The starting design was a helical minibinder of 64 residues that rested its first and fourth helices against an HD-GYP domain-containing protein from Paenibacillus. All structures and effects described here were computed rather than measured, with each outcome based on how a structure prediction model rated the interface.

Target sequence: MILKNVLDMLDPEHSKRVRMLSMDLARALKLSEREIELIGYGALYHDIGKISIPTSILESTSKLSEDEYKLMQRHVDYGLSILSVYTGEEMEAAQTIVASHHERWDGLGYPHGLMGEEIPLYGRIVSICDVFDALSSERAYKEAWPLGQVLDYVKGQHGKAFDPRITDRFLELVYEGAVV

Starting binder sequence: RREEEREGARAVMNFLLRLRARDPRSQKSAEELIEEFVAEYPDDARALGPRLLDVFMHLYITLF

The predicted pose of the binder on its target:
């Protein structure tokens, strides 16, 4: 199955952790059991479009151009095209998340620069969980951050990168878990 | 200005995409990369102003 192969080429443990975090956050936000299931399914594939960025495409350009902005849109569009061969509510949730989880609450994200509630709810939820996990995890280019530093970053992005109300709920959720 | 901030954010995206394409195994810290961005794109860094660090870090985290 092509989706399984793509997931194996990405960081599958990151994807599983983002799935779990997103479901916990959705539950804390009082979403329905069906919505929680859909977010969990879609969050698993949130990074699927990252396989489409060739290492050599942009070497000739020294400044931002409209063509380079279109490349960012193609990155997302490629992920959506992979998912488009599948149907059903689960795949629609995955497509929504792929299309929107890099948008920022303040409109400075991509691919469309959506602002505030223009960003689909599932995208806003997965966005914060994705960043939290990326900072909490060791990667080839960075050490894992201590939890306190991760939470300070997330708090600092309240109303900037992240939906302020979802951020408040996320921080409450993590603080409750850190005590337990 | 909103439009100038958006242009600055696009410059950050371009810088990071080129870095990922050119040097995907870079060991440089985000701080070192921000310094390089400011040196290469000074007008865009100025356009972001106080938003530079927040936007850069968020895009860096999501792309790497």
């Amino acid at each position: 199955m092509i989706l399984k192969n793509v997931l194996d080429m990405l960081d599958p443990e990151h994807s599983k952790r983002v799935r779990m975090l997103s479901m916990d956050l959705a539950r804390a936000l009082k979403l329905s059991e069906r919505e929680i299931e859909l977010i969990g399914y879609g969050a698993l594939y949130h990074d699927i479009g990252k396989i489409s960025i060739p290492t050599s495409i942009l070497e000739s350009t020294s400044k931002l151009s409209e063509d380079e902005y279109k490349l960012m849109q193609r990155h997302v569009d490629y992920g959506l095209s992979i998912l488009s061969v599948y149907t059903g509510e689960e795949m629609e949730a995955a497509q929504t998340i792929v299309a929107s989880h890099h948008e920022r609450w303040d409109g400075l994200g991509y691919p469309h620069g959506l602002m505030g509630e223009e960003i689909p709810l599932y995208g806003r939820i997965v966005s914060i969980c994705d960043v939290f996990d990326a900072l909490s995890s060791e990667r080839a280019y960075k050490e894992a951050w201590p939890l306190g530093q991760v939470l300070d970053y997330v708090k600092g992005q309240h109303g900037k990168a992240f939906d302020p109300r979802i951020t408040d709920r996320f921080l409450e959720l993590v603080y409750e878990g850190a005590v337990v | 200005r909103r439009e100038e901030e958006r242009e600055g954010a696009r410059a950050v995206m371009n810088f990071l995409l080129r870095l990922r394409a050119r040097d995907p195994r870079s060991q440089k810290s985000a701080e070192e990369l921000i310094e390089e961005f400011v040196a290469e794109y000074p007008d865009d860094a100025r356009a972001l102003g106080p938003r530079l660090l927040d936007v850069f870090m968020h895009l860096y985290i999501t792309l790497f």

Along the binder's first helix, Ala9 lay against target Leu108, Arg10 against Tyr69, and Met13 against Met72 and Tyr110. On the fourth helix, Arg51 and Asp54 formed salt bridges with target Asp106 and Lys160, respectively. Further along, binder Leu59 met target Tyr110, Ile61 met Leu135 and Tyr153, and both Tyr60 and the terminal Phe64 leaned on Tyr141.

The first mutant changed methionine 13 to histidine and glutamine 27 to arginine, which, per the model, probably enhanced recognition of the target. His13 kept the methionine's contacts with target Met72 and Tyr110, now through a compact, polar ring. Loop residue 27 only grazed target Ala140 before and after, while binder Arg2 gained a hydrogen bond to the backbone of target Asp106. Neither edit could be credited alone, and both passed into the working design.

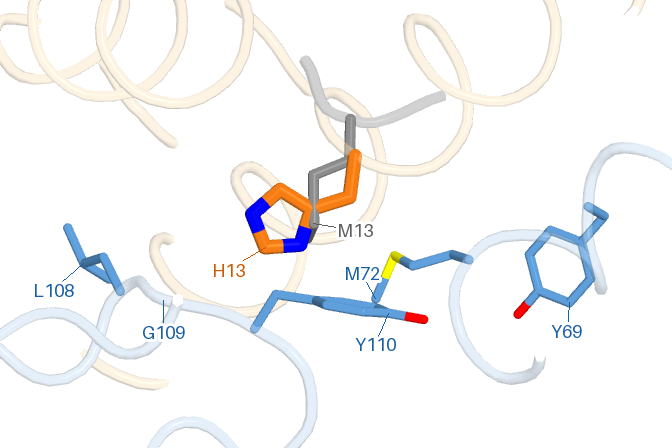
Methionine 13 to histidine is shown near target Tyr69, Met72 and Tyr110, with the old side chain gray, the new one orange and target residues blue. In every panel, a dashed line is a polar contact in that particular model; the text goes by what most predictions agree on, which may be fewer bonds.

Relative to the working design, a mutant with arginine 51 to methionine and tyrosine 60 to phenylalanine was predicted to bind far worse. On the fourth helix, Arg51 had paired with target Asp106, despite the nearby positive charge of target Arg104, and Tyr60 had rested on target Tyr141. The mutant could not be placed reliably. Losing the salt bridge was a plausible cause, though the edits were not separated.

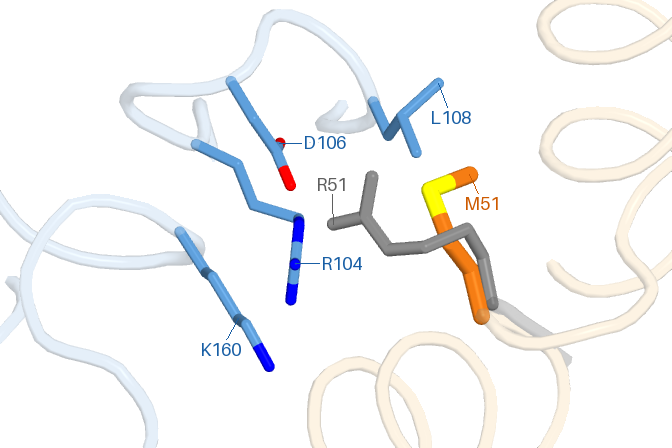
Arginine 51 to methionine is laid onto the earlier pose, beside target Arg104, Asp106 and Leu108.

Upon changing glutamate 5 to phenylalanine and arginine 18 to asparagine, the complex was predicted to form much less readily. Both sat on the first helix, where Glu5 had brushed target Leu108 and Arg18 had lain against target Tyr69. Asparagine may have been too short to reach the target, but without a trustworthy model of the complex, neither edit could be singled out.

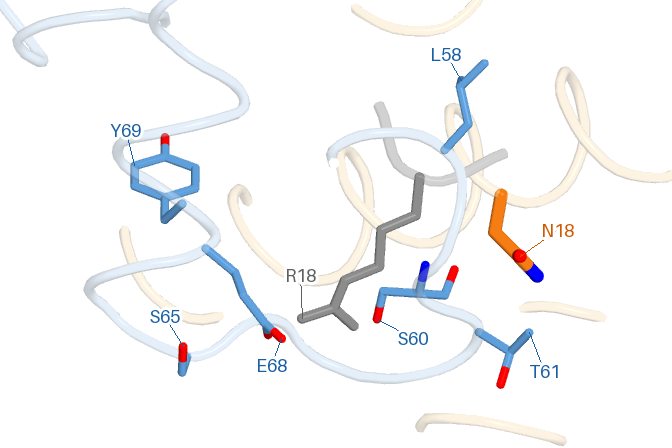
Arginine 18 to asparagine appears with target Leu58, Thr61, Glu68 and Tyr69.

Grafting arginine 6 to tyrosine and alanine 9 to lysine onto the working design greatly loosened its predicted grip. In the first helix, Arg6 had donated a hydrogen bond to the backbone of target Gly113, and Ala9 had fitted against target Leu108. No dependable arrangement emerged for the mutant. A long, charged lysine may have crowded a spot suited to a methyl group, and losing the arginine could also have mattered.

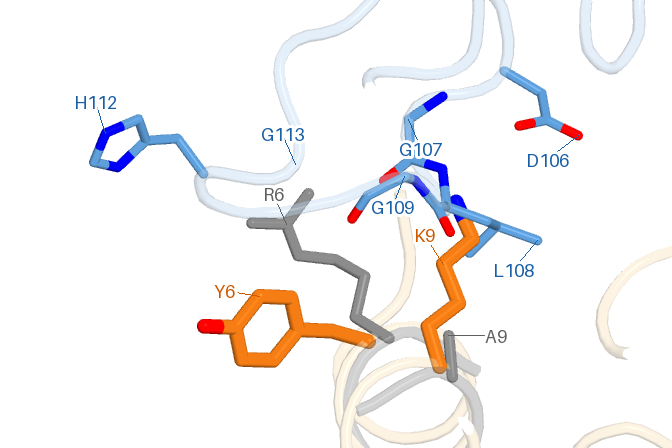
Arginine 6 to tyrosine and alanine 9 to lysine are laid onto the earlier pose, near target Leu108 and Gly113.

For the mutant with leucine 59 to methionine, predicted affinity was higher than for the working design. By this stage, Leu59 on the fourth helix had no lasting contact with the target, whereas Met59 lightly touched target Leu108 and Tyr110. Methionine is longer and more flexible than leucine, which may have helped it reach this hydrophobic patch. The edit was carried forward.

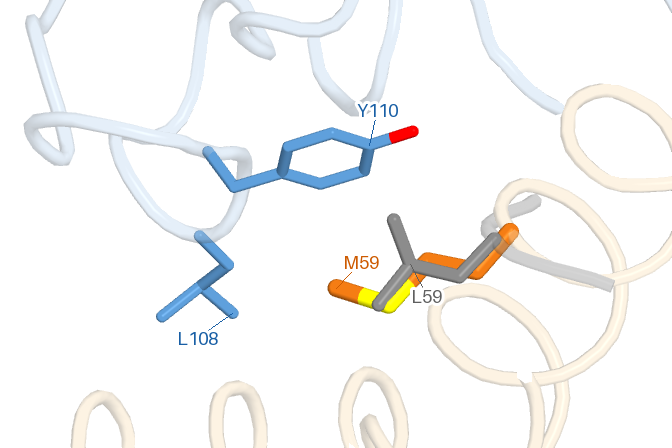
Leucine 59 to methionine is shown beside target Leu108 and Tyr110.

With arginine 10 changed to phenylalanine, the binder was expected to underperform the working design. Both side chains reached from the first helix to target Tyr69, so the contacts alone did not explain the loss. Arginine can lay its positive charge over an aromatic ring while staying hydrated, which may have suited this site better than a second ring did.

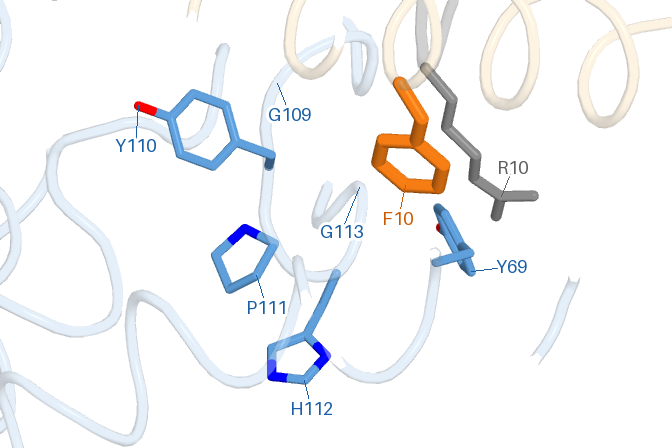
Arginine 10 to phenylalanine appears with target Tyr69, Tyr110 and His112.

Per the model, changing arginine 20 to glutamate probably impaired recognition severely. Arg20, on the first helix, had been close to the similarly charged target Lys50, so reversing the charge might have seemed attractive. Yet Glu20 settled against target Ile53 and formed no salt bridge with the lysine. An unpartnered carboxylate beside a hydrophobic group may have been costly, though the contacts did not fully explain so large a loss.

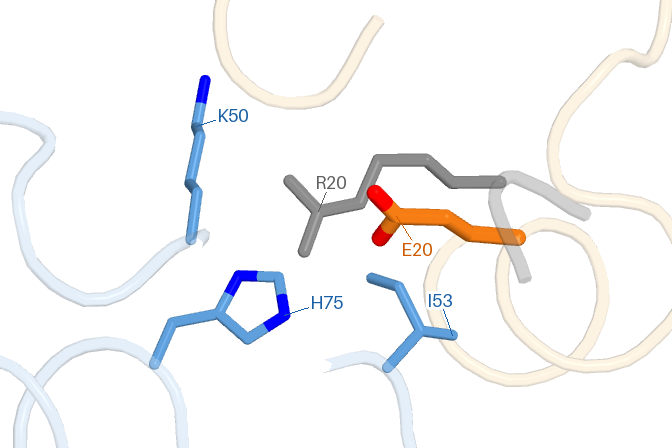
Arginine 20 to glutamate is shown with target Lys50, Ile53 and His75.

Relative to the working design, a mutant with serine 26 to threonine and tyrosine 60 to phenylalanine was predicted to bind better. Loop residue 26 still skimmed target Ala140 and Tyr141, and Phe60 kept the ring contact with Tyr141, while binder Arg51 came away from target Leu108. These contacts gave no clear reason for the gain, and both edits joined the working design. Since Phe60 was tolerated here, removing Arg51 became the likelier cause of the second mutant's loss.

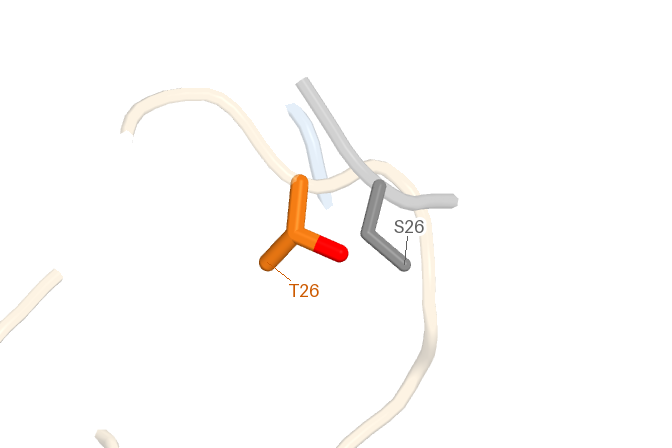
Serine 26 to threonine is shown with no target residue close enough to draw.

Upon changing glutamate 7 to serine, the complex was predicted to form about as readily as before. Neither side chain engaged the target consistently from this first-helix position, suggesting that its charge contributed little. The working design kept Glu7.

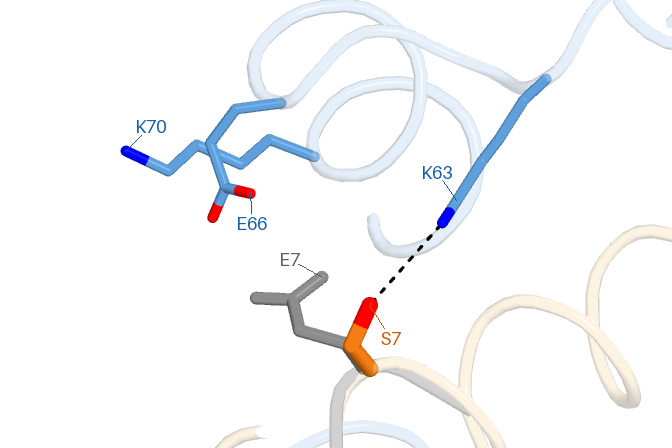
Glutamate 7 to serine appears with target Lys63, Glu66 and Lys70.

Grafting aspartate 43 to glutamate onto the working design left its modelled grip essentially unchanged. The edit lengthened an acidic side chain on the third helix, away from the target. Binder Arg20 picked up a contact with target Lys50 without evident benefit, and the edit was not retained.

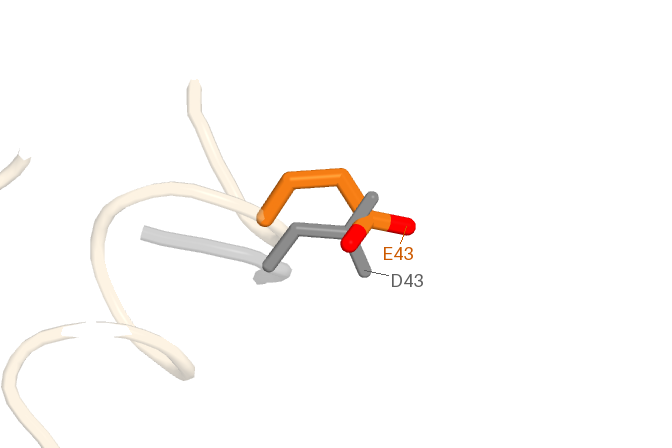
Aspartate 43 to glutamate is shown with no target residue within drawing range.

For the mutant with glycine 8 to alanine and histidine 13 to alanine, predicted affinity was far lower. Gly8 had had no regular partner on the target, whereas His13 had rested on target Tyr110. The mutant's position was too uncertain to read new contacts from. Removing the histidine ring seemed the likelier cause, although an added methyl at position 8 might also have disturbed the binder's own packing.

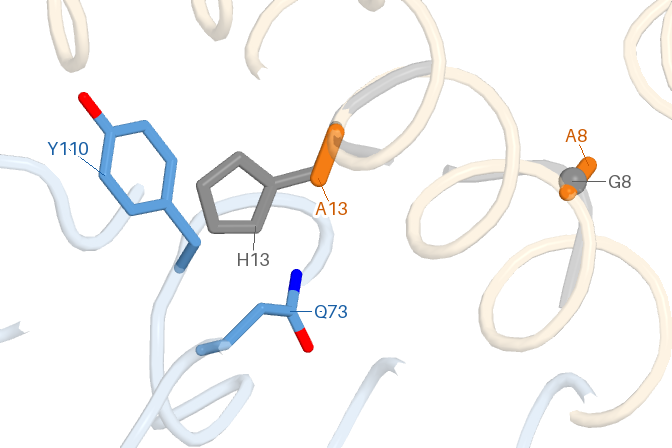
Histidine 13 to alanine and glycine 8 to alanine are laid onto the earlier pose, with target Gln73 and Tyr110.

With threonine 62 changed to serine, the binder was expected to fall behind the working design. From the fourth helix, Thr62 had pressed against target His102 and hydrogen-bonded to Tyr110, while Ser62 instead made a backbone hydrogen bond with target Lys50. New contacts from binder Arg20 to target Lys50 and binder His58 to target Arg104 did not compensate. Threonine's methyl group probably both filled space and oriented the hydroxyl.

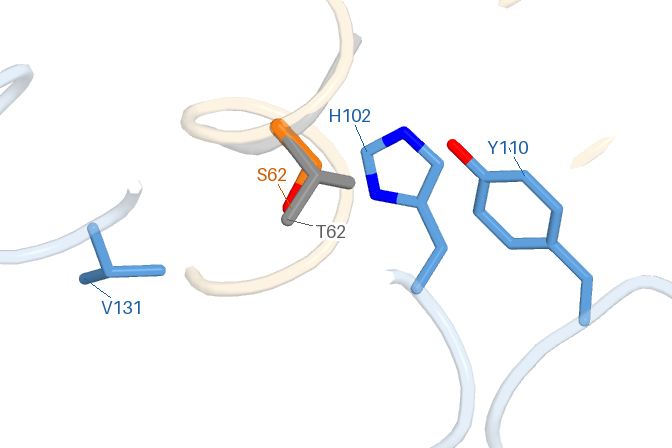
Threonine 62 to serine is shown among target His102, Tyr110 and Val131.

Per the model, changing arginine 2 to leucine and histidine 13 to methionine probably impaired recognition greatly. Residue 2 traded a glancing contact with target Met115 for one with Leu108. Met13 lay against target Tyr69 and Met72 instead of Tyr110, and binder Met59 and Leu63 also lost their hold on that tyrosine. This suggested a disrupted cluster around Tyr110, though the mutant alone could not show which edit was responsible.

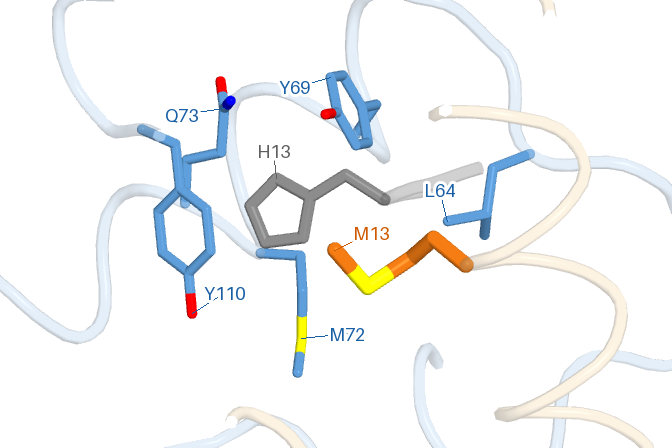
Histidine 13 to methionine appears with target Leu64, Tyr69, Met72 and Tyr110.

Relative to the working design, the glutamate 7 to histidine mutant was predicted to bind about the same. His7 just reached target Leu64, where glutamate had had no stable contact. As with serine, the position seemed too peripheral to matter, and the edit was set aside.

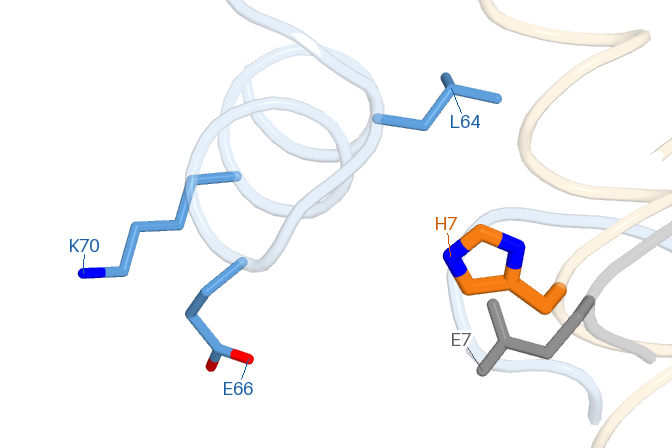
Glutamate 7 to histidine is shown near target Leu64, Glu66 and Lys70.

Upon changing alanine 39 to arginine and leucine 63 to isoleucine, the modelled complex formed about as readily. Residue 39, on the second helix, stayed out of the interface. On the fourth helix, Leu63 had sat against target Tyr110, whereas Ile63 only brushed it and Lys50. Binder Arg20 and Thr62 gained hydrogen bonds with target Lys50, perhaps offsetting the lighter packing. Neither edit was kept.

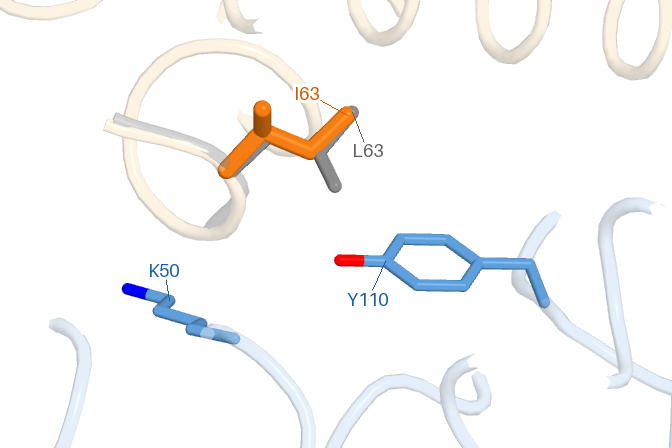
Leucine 63 to isoleucine appears beside target Lys50 and Tyr110.

Grafting histidine 13 to methionine alone onto the working design sharply loosened its predicted grip. Met13 still contacted target Tyr110 and added Met72, but binder Met59 left Tyr110, Thr62 left target His102, and Arg51 moved away from target Arg104. This reversion isolated the value of His13 in the working design. Its compact ring probably let the fourth helix seat properly, an effect that a look at residue 13's own contacts would have missed.

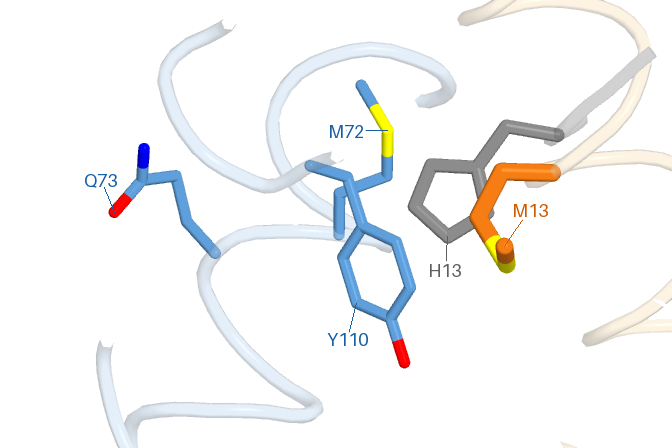
Histidine 13 to methionine is shown with target Met72, Gln73 and Tyr110.

For the mutant with arginine 18 to tryptophan and methionine 57 to tyrosine, computed affinity was far lower. Arg18 had hydrogen-bonded to the backbone of target Thr61 and lain along Ser62, while Met57, on the fourth helix, had touched target Tyr153. The model found no convincing placement for the mutant. Either bulky ring may have fitted poorly where a flexible chain had been.

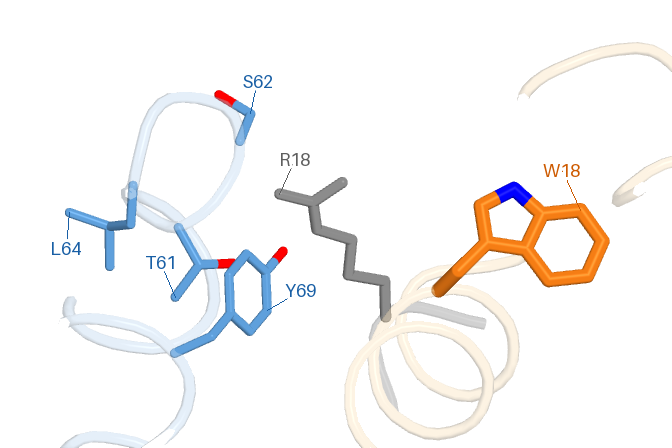
Arginine 18 to tryptophan is laid onto the earlier pose, near target Thr61, Ser62, Leu64 and Tyr69.

With arginine 18 changed to lysine and leucine 63 to methionine, the binder was expected to track the working design closely. Lys18 rested on target Leu64 in place of Thr61 and Ser62, and Met63 only skimmed target Lys50 and Tyr110. Binder Thr62 lost its hydrogen bond to Tyr110, while His58 gained one to target Arg104 and Arg51 met target Leu108. These exchanges apparently balanced, and neither edit was adopted.

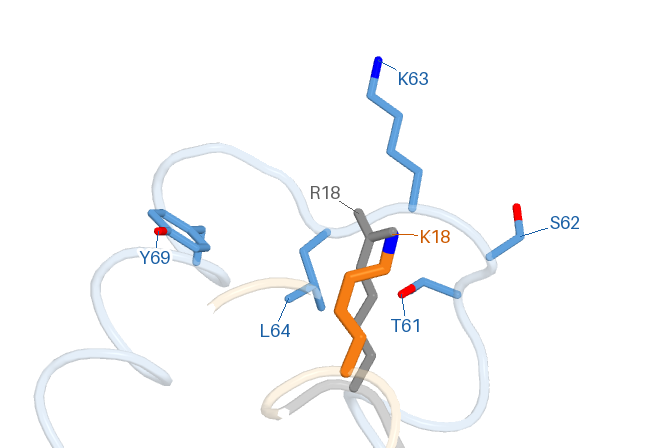
Arginine 18 to lysine appears with target Thr61, Ser62 and Leu64.

The best design overall therefore carried methionine 13 to histidine, serine 26 to threonine, glutamine 27 to arginine, leucine 59 to methionine and tyrosine 60 to phenylalanine. It was predicted to bind far better than the starting design, and its interface was modelled with confidence.

Final binder sequence: RREEEREGARAVHNFLLRLRARDPRTRKSAEELIEEFVAEYPDDARALGPRLLDVFMHMFITLF

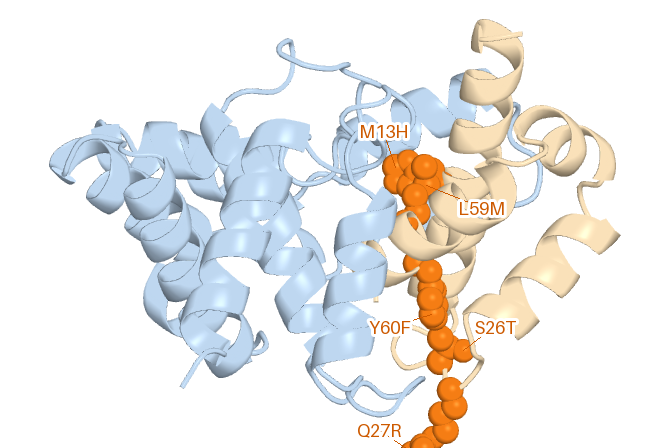
The whole final complex is shown with the target pale blue, the binder pale orange and the side chains that differ from the start as orange spheres.

Against this target, the predictions favored a binder that surrounded target Tyr110, with histidine at position 13, methionine at 59, threonine at 62 and an aliphatic side chain at 63, where some variation was tolerated. Aromatic rings at binder positions 60 and 64 covered target Tyr141. Binder Ala9 and Val55 met target Leu108, Met57 and Ile61 met Tyr153, and Asp54 and His58 engaged Arg104, though none of these was tested alone. The favored designs also kept arginine at 10 and 20, a long basic side chain at 18, and Arg51 paired with target Asp106.

The predictions disfavored methionine at binder position 13, serine at 62, phenylalanine at 10 and glutamate at 20. Paired edits argued more tentatively against removing Arg51, trimming His13 to alanine, enlarging Ala9, shortening residue 18, or placing bulky rings at 18 and 57. Edits at the peripheral positions 7, 39 and 43 made little predicted difference.